Side-chain changes in a nanobody against a Nostoc VapC toxin

The target was a VapC family toxin from a type II toxin-antitoxin system of Nostoc: MGKLPSKGRLMSNLVTDTHALIWYLEDSSRLSPAANQAFEECERGEIVIYIPTICLVEIIYLQEKGRISADMKSQLDAALIAGNSGMILANLTDQVVTTSDGATK

The starting nanobody, numbered sequentially along the chain like the target, was: QVQLVESGGGSVQPGGSLRLSCVVSGYTFSDLLIGWFRQVPGKGLEWVSGINPGDGSTYYADSVKGRFTISQDNAKNTVYLQMNSLKPEDTAMYYCAARPYFPTDPNARRYWGKGTQVTVSS

Folding the sequences together gives this model.
Amino acid sequence: MGKLPSKGRLMSNLVTDTHALIWYLEDSSRLSPAANQAFEECERGEIVIYIPTICLVEIIYLQEKGRISADMKSQLDAALIAGNSGMILANLTDQVVTTSDGATK
Amino acid sequence: QVQLVESGGGSVQPGGSLRLSCVVSGYTFSDLLIGWFRQVPGKGLEWVSGINPGDGSTYYADSVKGRFTISQDNAKNTVYLQMNSLKPEDTAMYYCAARPYFPTDPNARRYWGKGTQVTVSS
């Protein structure tokens, strides 16, 4: 299972971390163009991106602390149901590499 | 097998109302994300509204906010879409769809109904 690719349209399983997911949902310029492209391909159903369940816990925590938008969990839920999304909440380990600063290098 | 059965479509004049129903079976209702999608012939599929029956949260596309209301009856495993102030651009085939919130199979697919037609014309 690989990290978000900097390039490529290969059929592969990707894993996001919390920051990359938040930046995508916010339409933030902090998300690298390659990561943004991967999320867009995922929303079209072209690839799968796994969201470790710890990311959900972290989003809830950050919302409660006021460090991200109070409706971020709702935005995630909307993205999960909308379109042909290939985003999948999965019980993955915390060892998933965090390239969440928007760099997919 | 997860099954979704839509009903309630029909023809109305602009400004009219319709209520769509989606009856869900074959899965624990509260463990699904359930939504309504619509498609105009020759166009792509458009998400309209969604609900998480587990916590009651509701979601709407900007094009329908204030006019459409999604709701649920957990005892009947049913999701409703109340469509008010209908416009000609709401004319489409409407589909109910569901996916497990936490799928146990990473290849789990979204389940679809057969659709119900809504036509808004004068």

All structures were computed rather than measured, as was every verdict on whether a change strengthened, weakened or preserved binding.

The first trial made the change R110H in CDR3 of the starting design, which served as the reference. The binder's Arg110 hydrogen-bonded to the target backbone at Leu80, Ile81 and Gly83. Against the target, the R110H form was predicted to perform on a par with the reference. His110 kept only the bond to Ile81, suggesting that arginine's longer reach added little. The change was not carried forward.

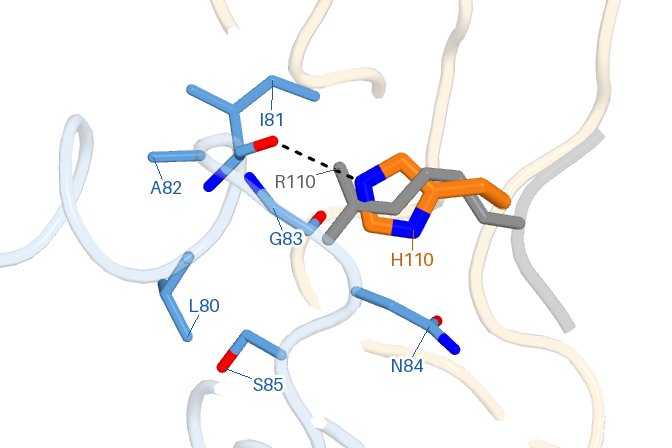
R110H is shown with the old side chain in gray, the new one in orange and target residues Leu80 to Ser85 in blue. Dashes in these pictures mark polar contacts in a single prediction; the text counts only contacts that most of the models share.

The second trial paired L33S in CDR1 with N52D in CDR2. Leu33 rested against target Leu80 and Ile81, while Asn52 only grazed target Lys73 and Asp77. This variant was expected to bind far more weakly than the reference. It could not be placed reliably on the target. Lost hydrophobic contact or a new negative charge near Asp77 could have been responsible.

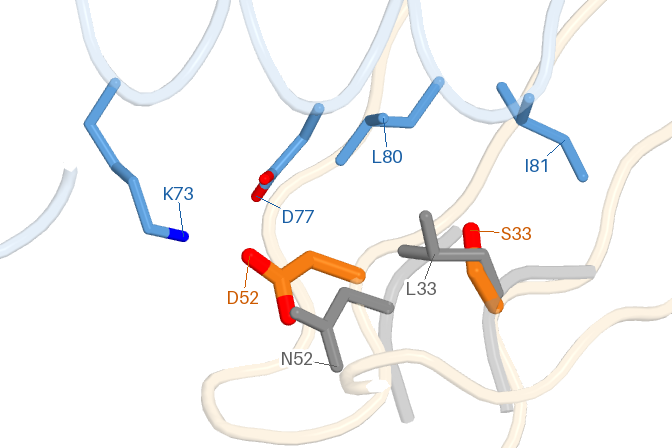
L33S and N52D are overlaid on the reference pose beside target Lys73, Asp77, Leu80 and Ile81.

The third trial introduced Y101E in CDR3. Tyr101 hydrogen-bonded to target Lys73 and Asp77 and lay against Asp77 and Leu89. Per the model, Y101E probably impaired recognition severely. No dependable complex emerged. Glutamate presumably gave up the ring's packing while bringing a like charge toward Asp77.

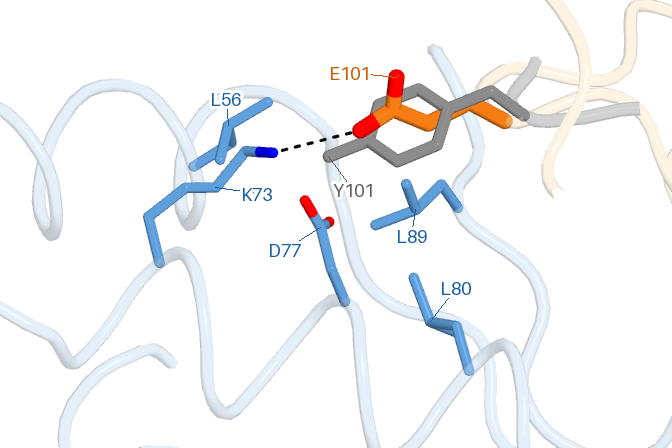
Y101E is shown among target Leu56, Lys73, Asp77, Leu80 and Leu89.

The fourth trial combined Y59N in CDR2 with T104N in CDR3. Tyr59 lay along a target helix at Ser74, Asp77 and Ala78 and hydrogen-bonded to Asp77, whereas Thr104 had no consistent contact. The prediction flagged the pair as a possible affinity gain, and this variant became the reference. Asn59 touched Ala78, and Asn104 still had no steady partner. Elsewhere, binder Ser57 gained a hydrogen bond to Asp77 and binder Arg99 settled against target Ile81, while framework Phe37 lost contact with target Gly83. A smaller residue at 59 may have let the binder sit better on the helix, but neither change was tested alone.

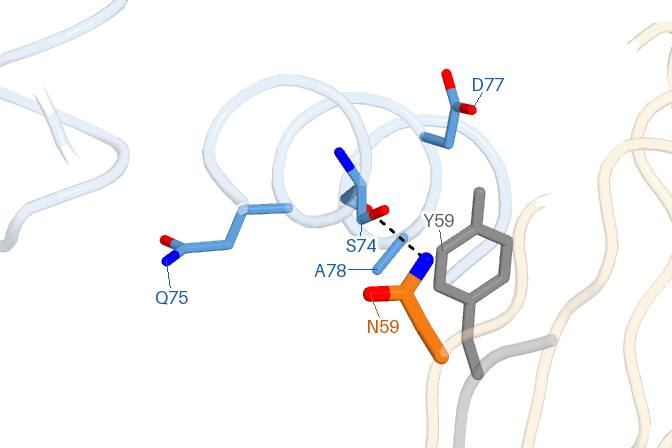
Y59N is shown beside target Ser74, Gln75, Asp77 and Ala78.

The fifth trial made L33Y in CDR1, where the leucine now contacted target Asp77, Leu80 and Ile81. With L33Y introduced, predicted affinity fell sharply. The model found no convincing binding position. Together with the earlier serine variant, this suggested a site suited to a medium-sized aliphatic side chain, with too little room for a ring.

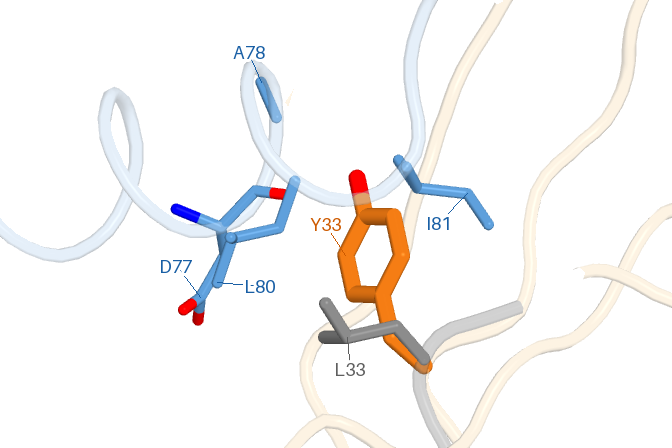
L33Y is overlaid on the reference pose near target Asp77, Ala78, Leu80 and Ile81.

The sixth trial tested G35I in CDR1. Gly35 made only glancing contact with target Ile81. The G35I form performed far worse than the reference in the prediction, and its placement was uncertain. Although a hydrophobic group might seem a natural partner for Ile81, there was probably no space for a branched side chain.

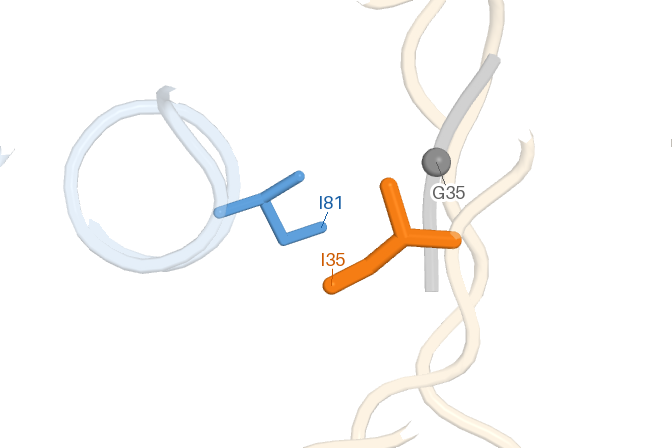
G35I is shown next to target Ile81.

The seventh trial made F102Y in CDR3, where Phe102 leaned on target Thr53, Leu56 and Leu89. The variant was expected to bind about as tightly as the reference. Tyr102 touched the same residues, so its hydroxyl apparently neither helped nor interfered. The reference kept phenylalanine.

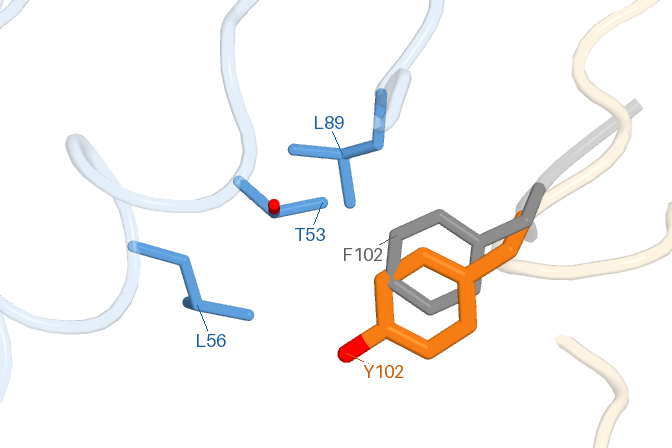
F102Y is shown against target Thr53, Leu56 and Leu89.

The eighth trial introduced G35R at the CDR1 glycine that skimmed target Ile81. According to the model, G35R probably damaged recognition badly. No reliable bound arrangement was found. A long, charged side chain was likely hard to bury beside this hydrophobic residue.

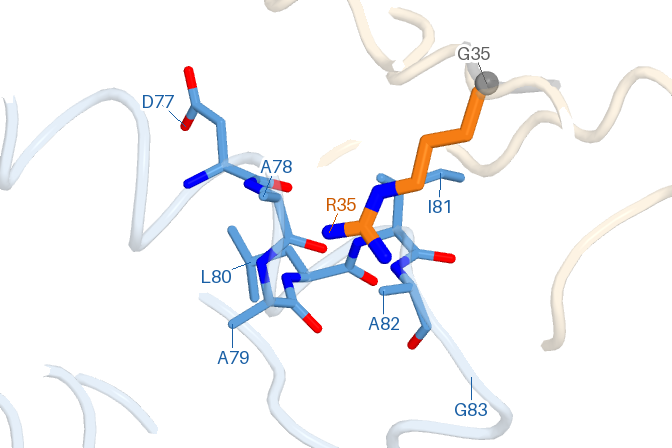
G35R is overlaid on the reference pose alongside target residues Asp77 to Gly83.

The ninth trial tested Y101N in CDR3. In the reference, Tyr101 hydrogen-bonded to target Lys73 and Asp77 and nestled among Asp77, Leu80 and Leu89. The calculation flagged a possible large loss of affinity. The variant had no well-defined pose. Asparagine can form hydrogen bonds but was probably too short to replace tyrosine, which suggested that charge alone had not explained the glutamate result.

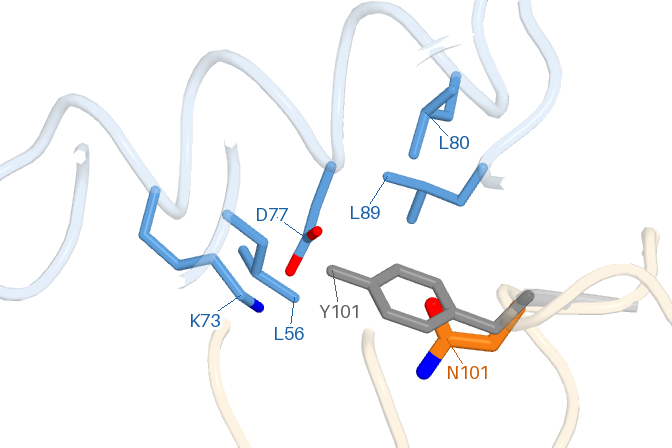
Y101N is overlaid on the reference pose among target Leu56, Lys73, Asp77, Leu80 and Leu89.

The tenth trial joined D55Y in CDR2 to Y101G in CDR3. Asp55 formed a salt bridge with target Lys73 while sitting near the like-charged Asp77, and Tyr101 hydrogen-bonded to both. With these changes, computed affinity dropped steeply. No trustworthy complex was obtained. Removing the Tyr101 side chain may have been enough, so the effect of D55Y remained unknown.

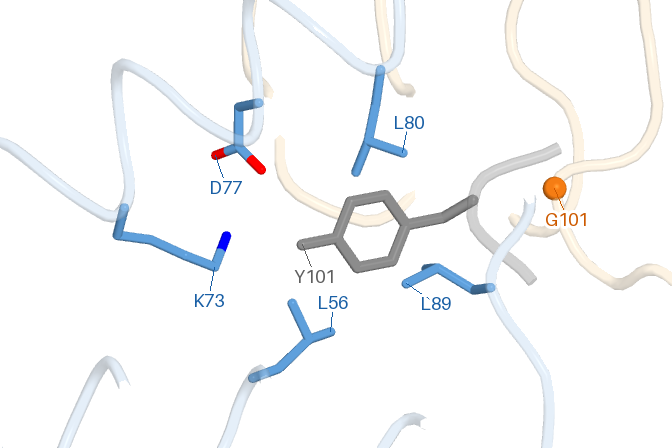
Y101G is shown with target Leu56, Lys73, Asp77, Leu80 and Leu89.

The eleventh trial made A97R at the base of CDR3, where Ala97 lightly brushed target Ile81. Against the target, the A97R form was predicted to do far worse than the reference. Its position could not be established. As at binder position 35, a faint contact probably marked a tight space that could not take a bulky, charged group.

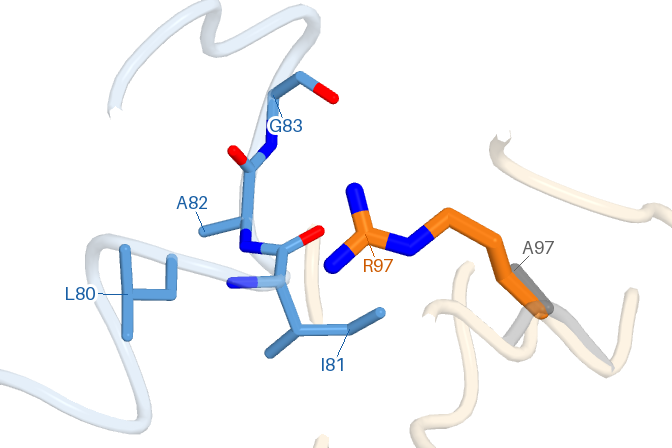
A97R is overlaid on the reference pose near target Leu80, Ile81, Ala82 and Gly83.

The twelfth trial combined G35N in CDR1 with P106M in CDR3. Gly35 lay just within reach of target Ile81, and Pro106 rested on Tyr50 in a target strand. Much weaker binding was expected of this variant than of the reference. The model did not settle on a pose. Crowding at 35 would fit the earlier trials, although replacing proline might also have loosened CDR3.

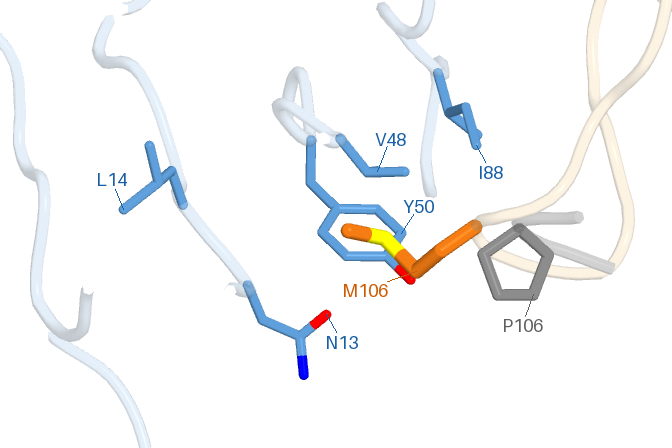
P106M is overlaid on the reference pose near target Val48, Tyr50 and Ile88.

The thirteenth trial made R99I and Y101L, both in CDR3. Arg99 hydrogen-bonded to the target backbone at Leu80 and Met87 and lay against Ile81, while Tyr101 spanned target Lys73, Asp77, Leu80 and Leu89. Per the model, the pair probably impaired recognition greatly. No credible placement resulted. Neither aliphatic side chain can form hydrogen bonds, a plausible cause, though the loss could not be divided between the changes.

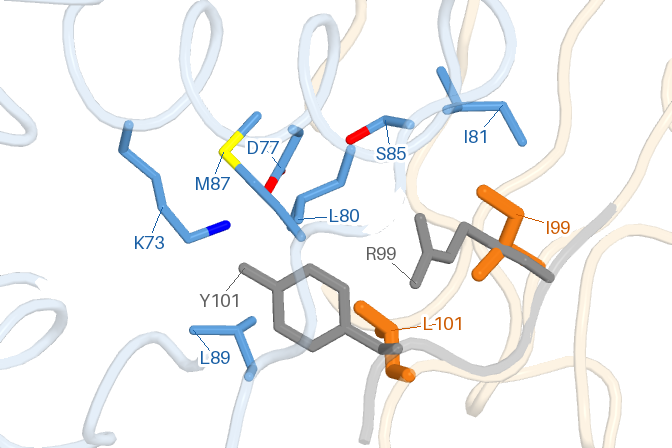
R99I and Y101L are overlaid on the reference pose with target Lys73, Asp77, Leu80, Ile81, Met87 and Leu89.

The fourteenth trial tested F102I, replacing the CDR3 ring that contacted target Thr53, Leu56 and Leu89. The model flagged a possible affinity gain, and F102I joined the reference. Ile102 kept Thr53 and Leu89 but no longer reached Leu56. The contacts did not explain the gain, though a more compact hydrophobic group may have fitted more easily.

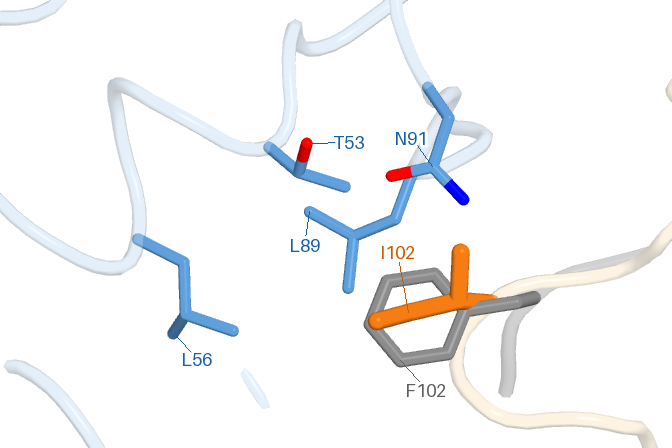
F102I is shown beside target Thr53, Leu56, Leu89 and Asn91.

The fifteenth trial made P103S in CDR3, where Pro103 sat against Ile88 on a target strand. With P103S introduced, predicted affinity rose greatly, and the variant became the reference. Ser103 formed a backbone-to-backbone hydrogen bond with target Leu89, and binder Asn104 now bonded to the backbone of target Asn91. Proline lacks a backbone NH, so replacing it probably let the loop pair with the strand. The gain came although binder Thr58, Asn59 and Pro106 lost their respective contacts with target Ser74, Ala78 and Tyr50.

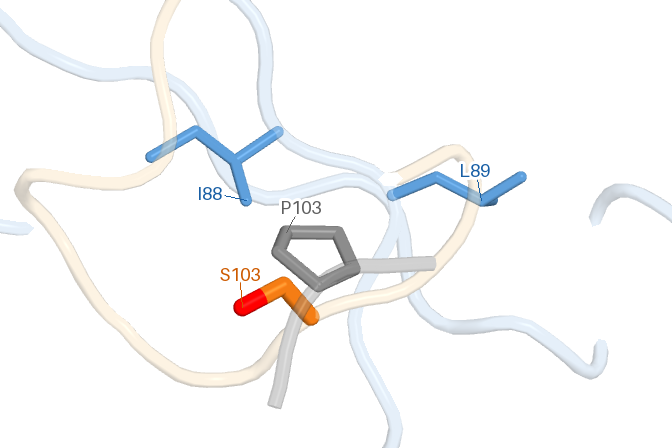
P103S is shown next to target Ile88 and Leu89.

The sixteenth trial paired I34E in CDR1 with R99A in CDR3. Ile34 scarcely met target Ile81, while Arg99 pressed against it and hydrogen-bonded to the target backbone at Leu80, Ser85 and Met87. In the prediction, this form performed far worse than the reference. Its binding position was unresolved. Losing arginine's bonds was one likely cause, and a charge at the normally inward-facing position 34 may also have disturbed the nanobody's core.

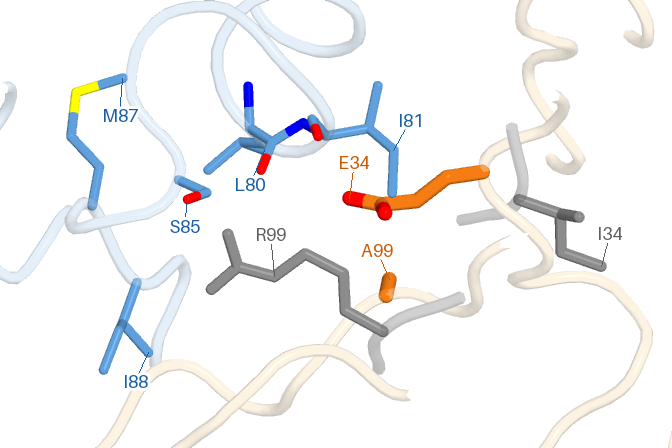
I34E and R99A are overlaid on the reference pose near target Leu80, Ile81, Ser85, Met87 and Ile88.

The seventeenth trial combined D55Q in CDR2 with R99D in CDR3. Asp55 paired with target Lys73 close to Asp77, and Arg99 held the target backbone at Leu80, Ser85 and Met87. The variant was expected to bind far more weakly than the reference. In a shifted pose, Gln55 hydrogen-bonded to Lys73, but Asp99 merely grazed target Lys7. Binder Ser103 and Asn104 gained hydrogen bonds to target Asn91, as did the Pro106 backbone to target Tyr50. Meanwhile, binder Leu33 lost target Asp77, and binder Phe37 lost target Ile81 and Ala82. Aspartate's inability to donate hydrogen bonds to backbone carbonyls probably outweighed the new contacts, although D55Q may have contributed.

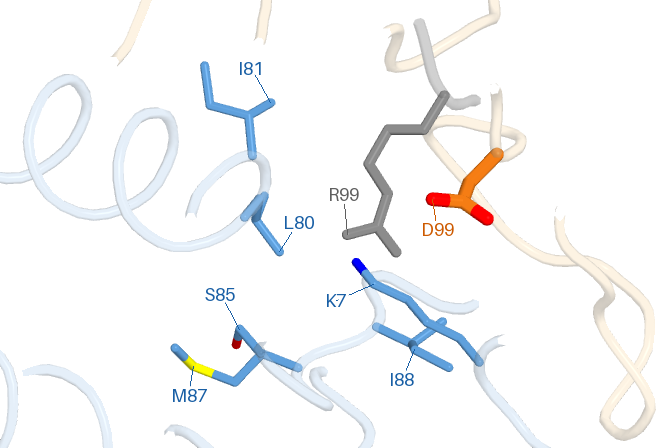
R99D is shown with target Lys7, Leu80, Ile81, Ser85, Met87 and Ile88.

The eighteenth trial introduced G35E at the CDR1 glycine bordering target Ile81. It was flagged computationally as a possible large affinity loss. No reliable complex appeared. Hydrophobic, basic and acidic replacements had now each fared badly alone, pointing to lack of room as the common cause.

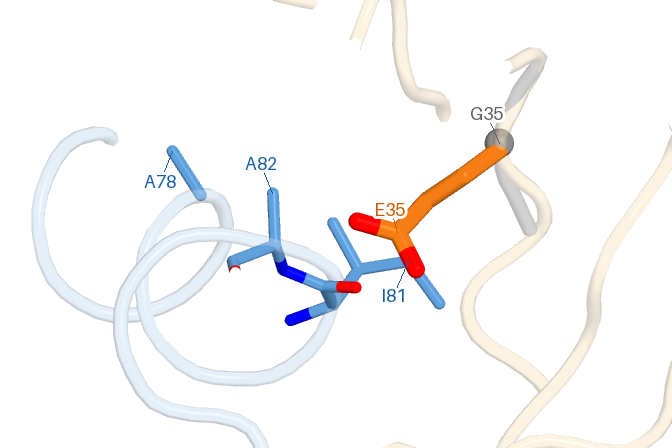
G35E is overlaid on the reference pose beside target Ala78, Ile81 and Ala82.

The best design overall carried Y59N, F102I, P103S and T104N, had a confidently modelled interface, and was predicted to bind far better than the starting nanobody: QVQLVESGGGSVQPGGSLRLSCVVSGYTFSDLLIGWFRQVPGKGLEWVSGINPGDGSTNYADSVKGRFTISQDNAKNTVYLQMNSLKPEDTAMYYCAARPYISNDPNARRYWGKGTQVTVSS

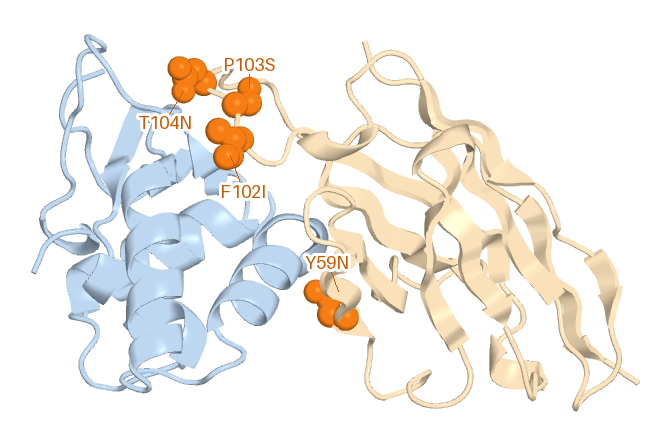
The final complex is shown with the target in pale blue, the binder in pale orange and the side chains changed by Y59N, F102I, P103S and T104N as orange spheres.

Taken together, the predictions favored a binder that covered the target helix around Leu80, Ile81 and Ala82 with hydrophobic side chains while CDR3 hydrogen-bonded to the neighboring strand. Binder Leu33 supplied that cover along with framework Phe37 and Trp47, though the latter two were never varied. In CDR3, the predictions favored tyrosine at 101 for both packing and hydrogen bonding, a compact hydrophobic residue at 102, and serine over proline at 103 for backbone pairing with target Leu89. Arginine at 99 also appeared important as a donor to the target backbone, although it was only replaced alongside other changes. Asparagines at 59 and 104 were favored as a pair, and position 110 tolerated histidine. The predictions argued against any side chain at binder position 35, a bulky charged one at 97, a large ring at 33, and giving up Arg99 or Tyr101.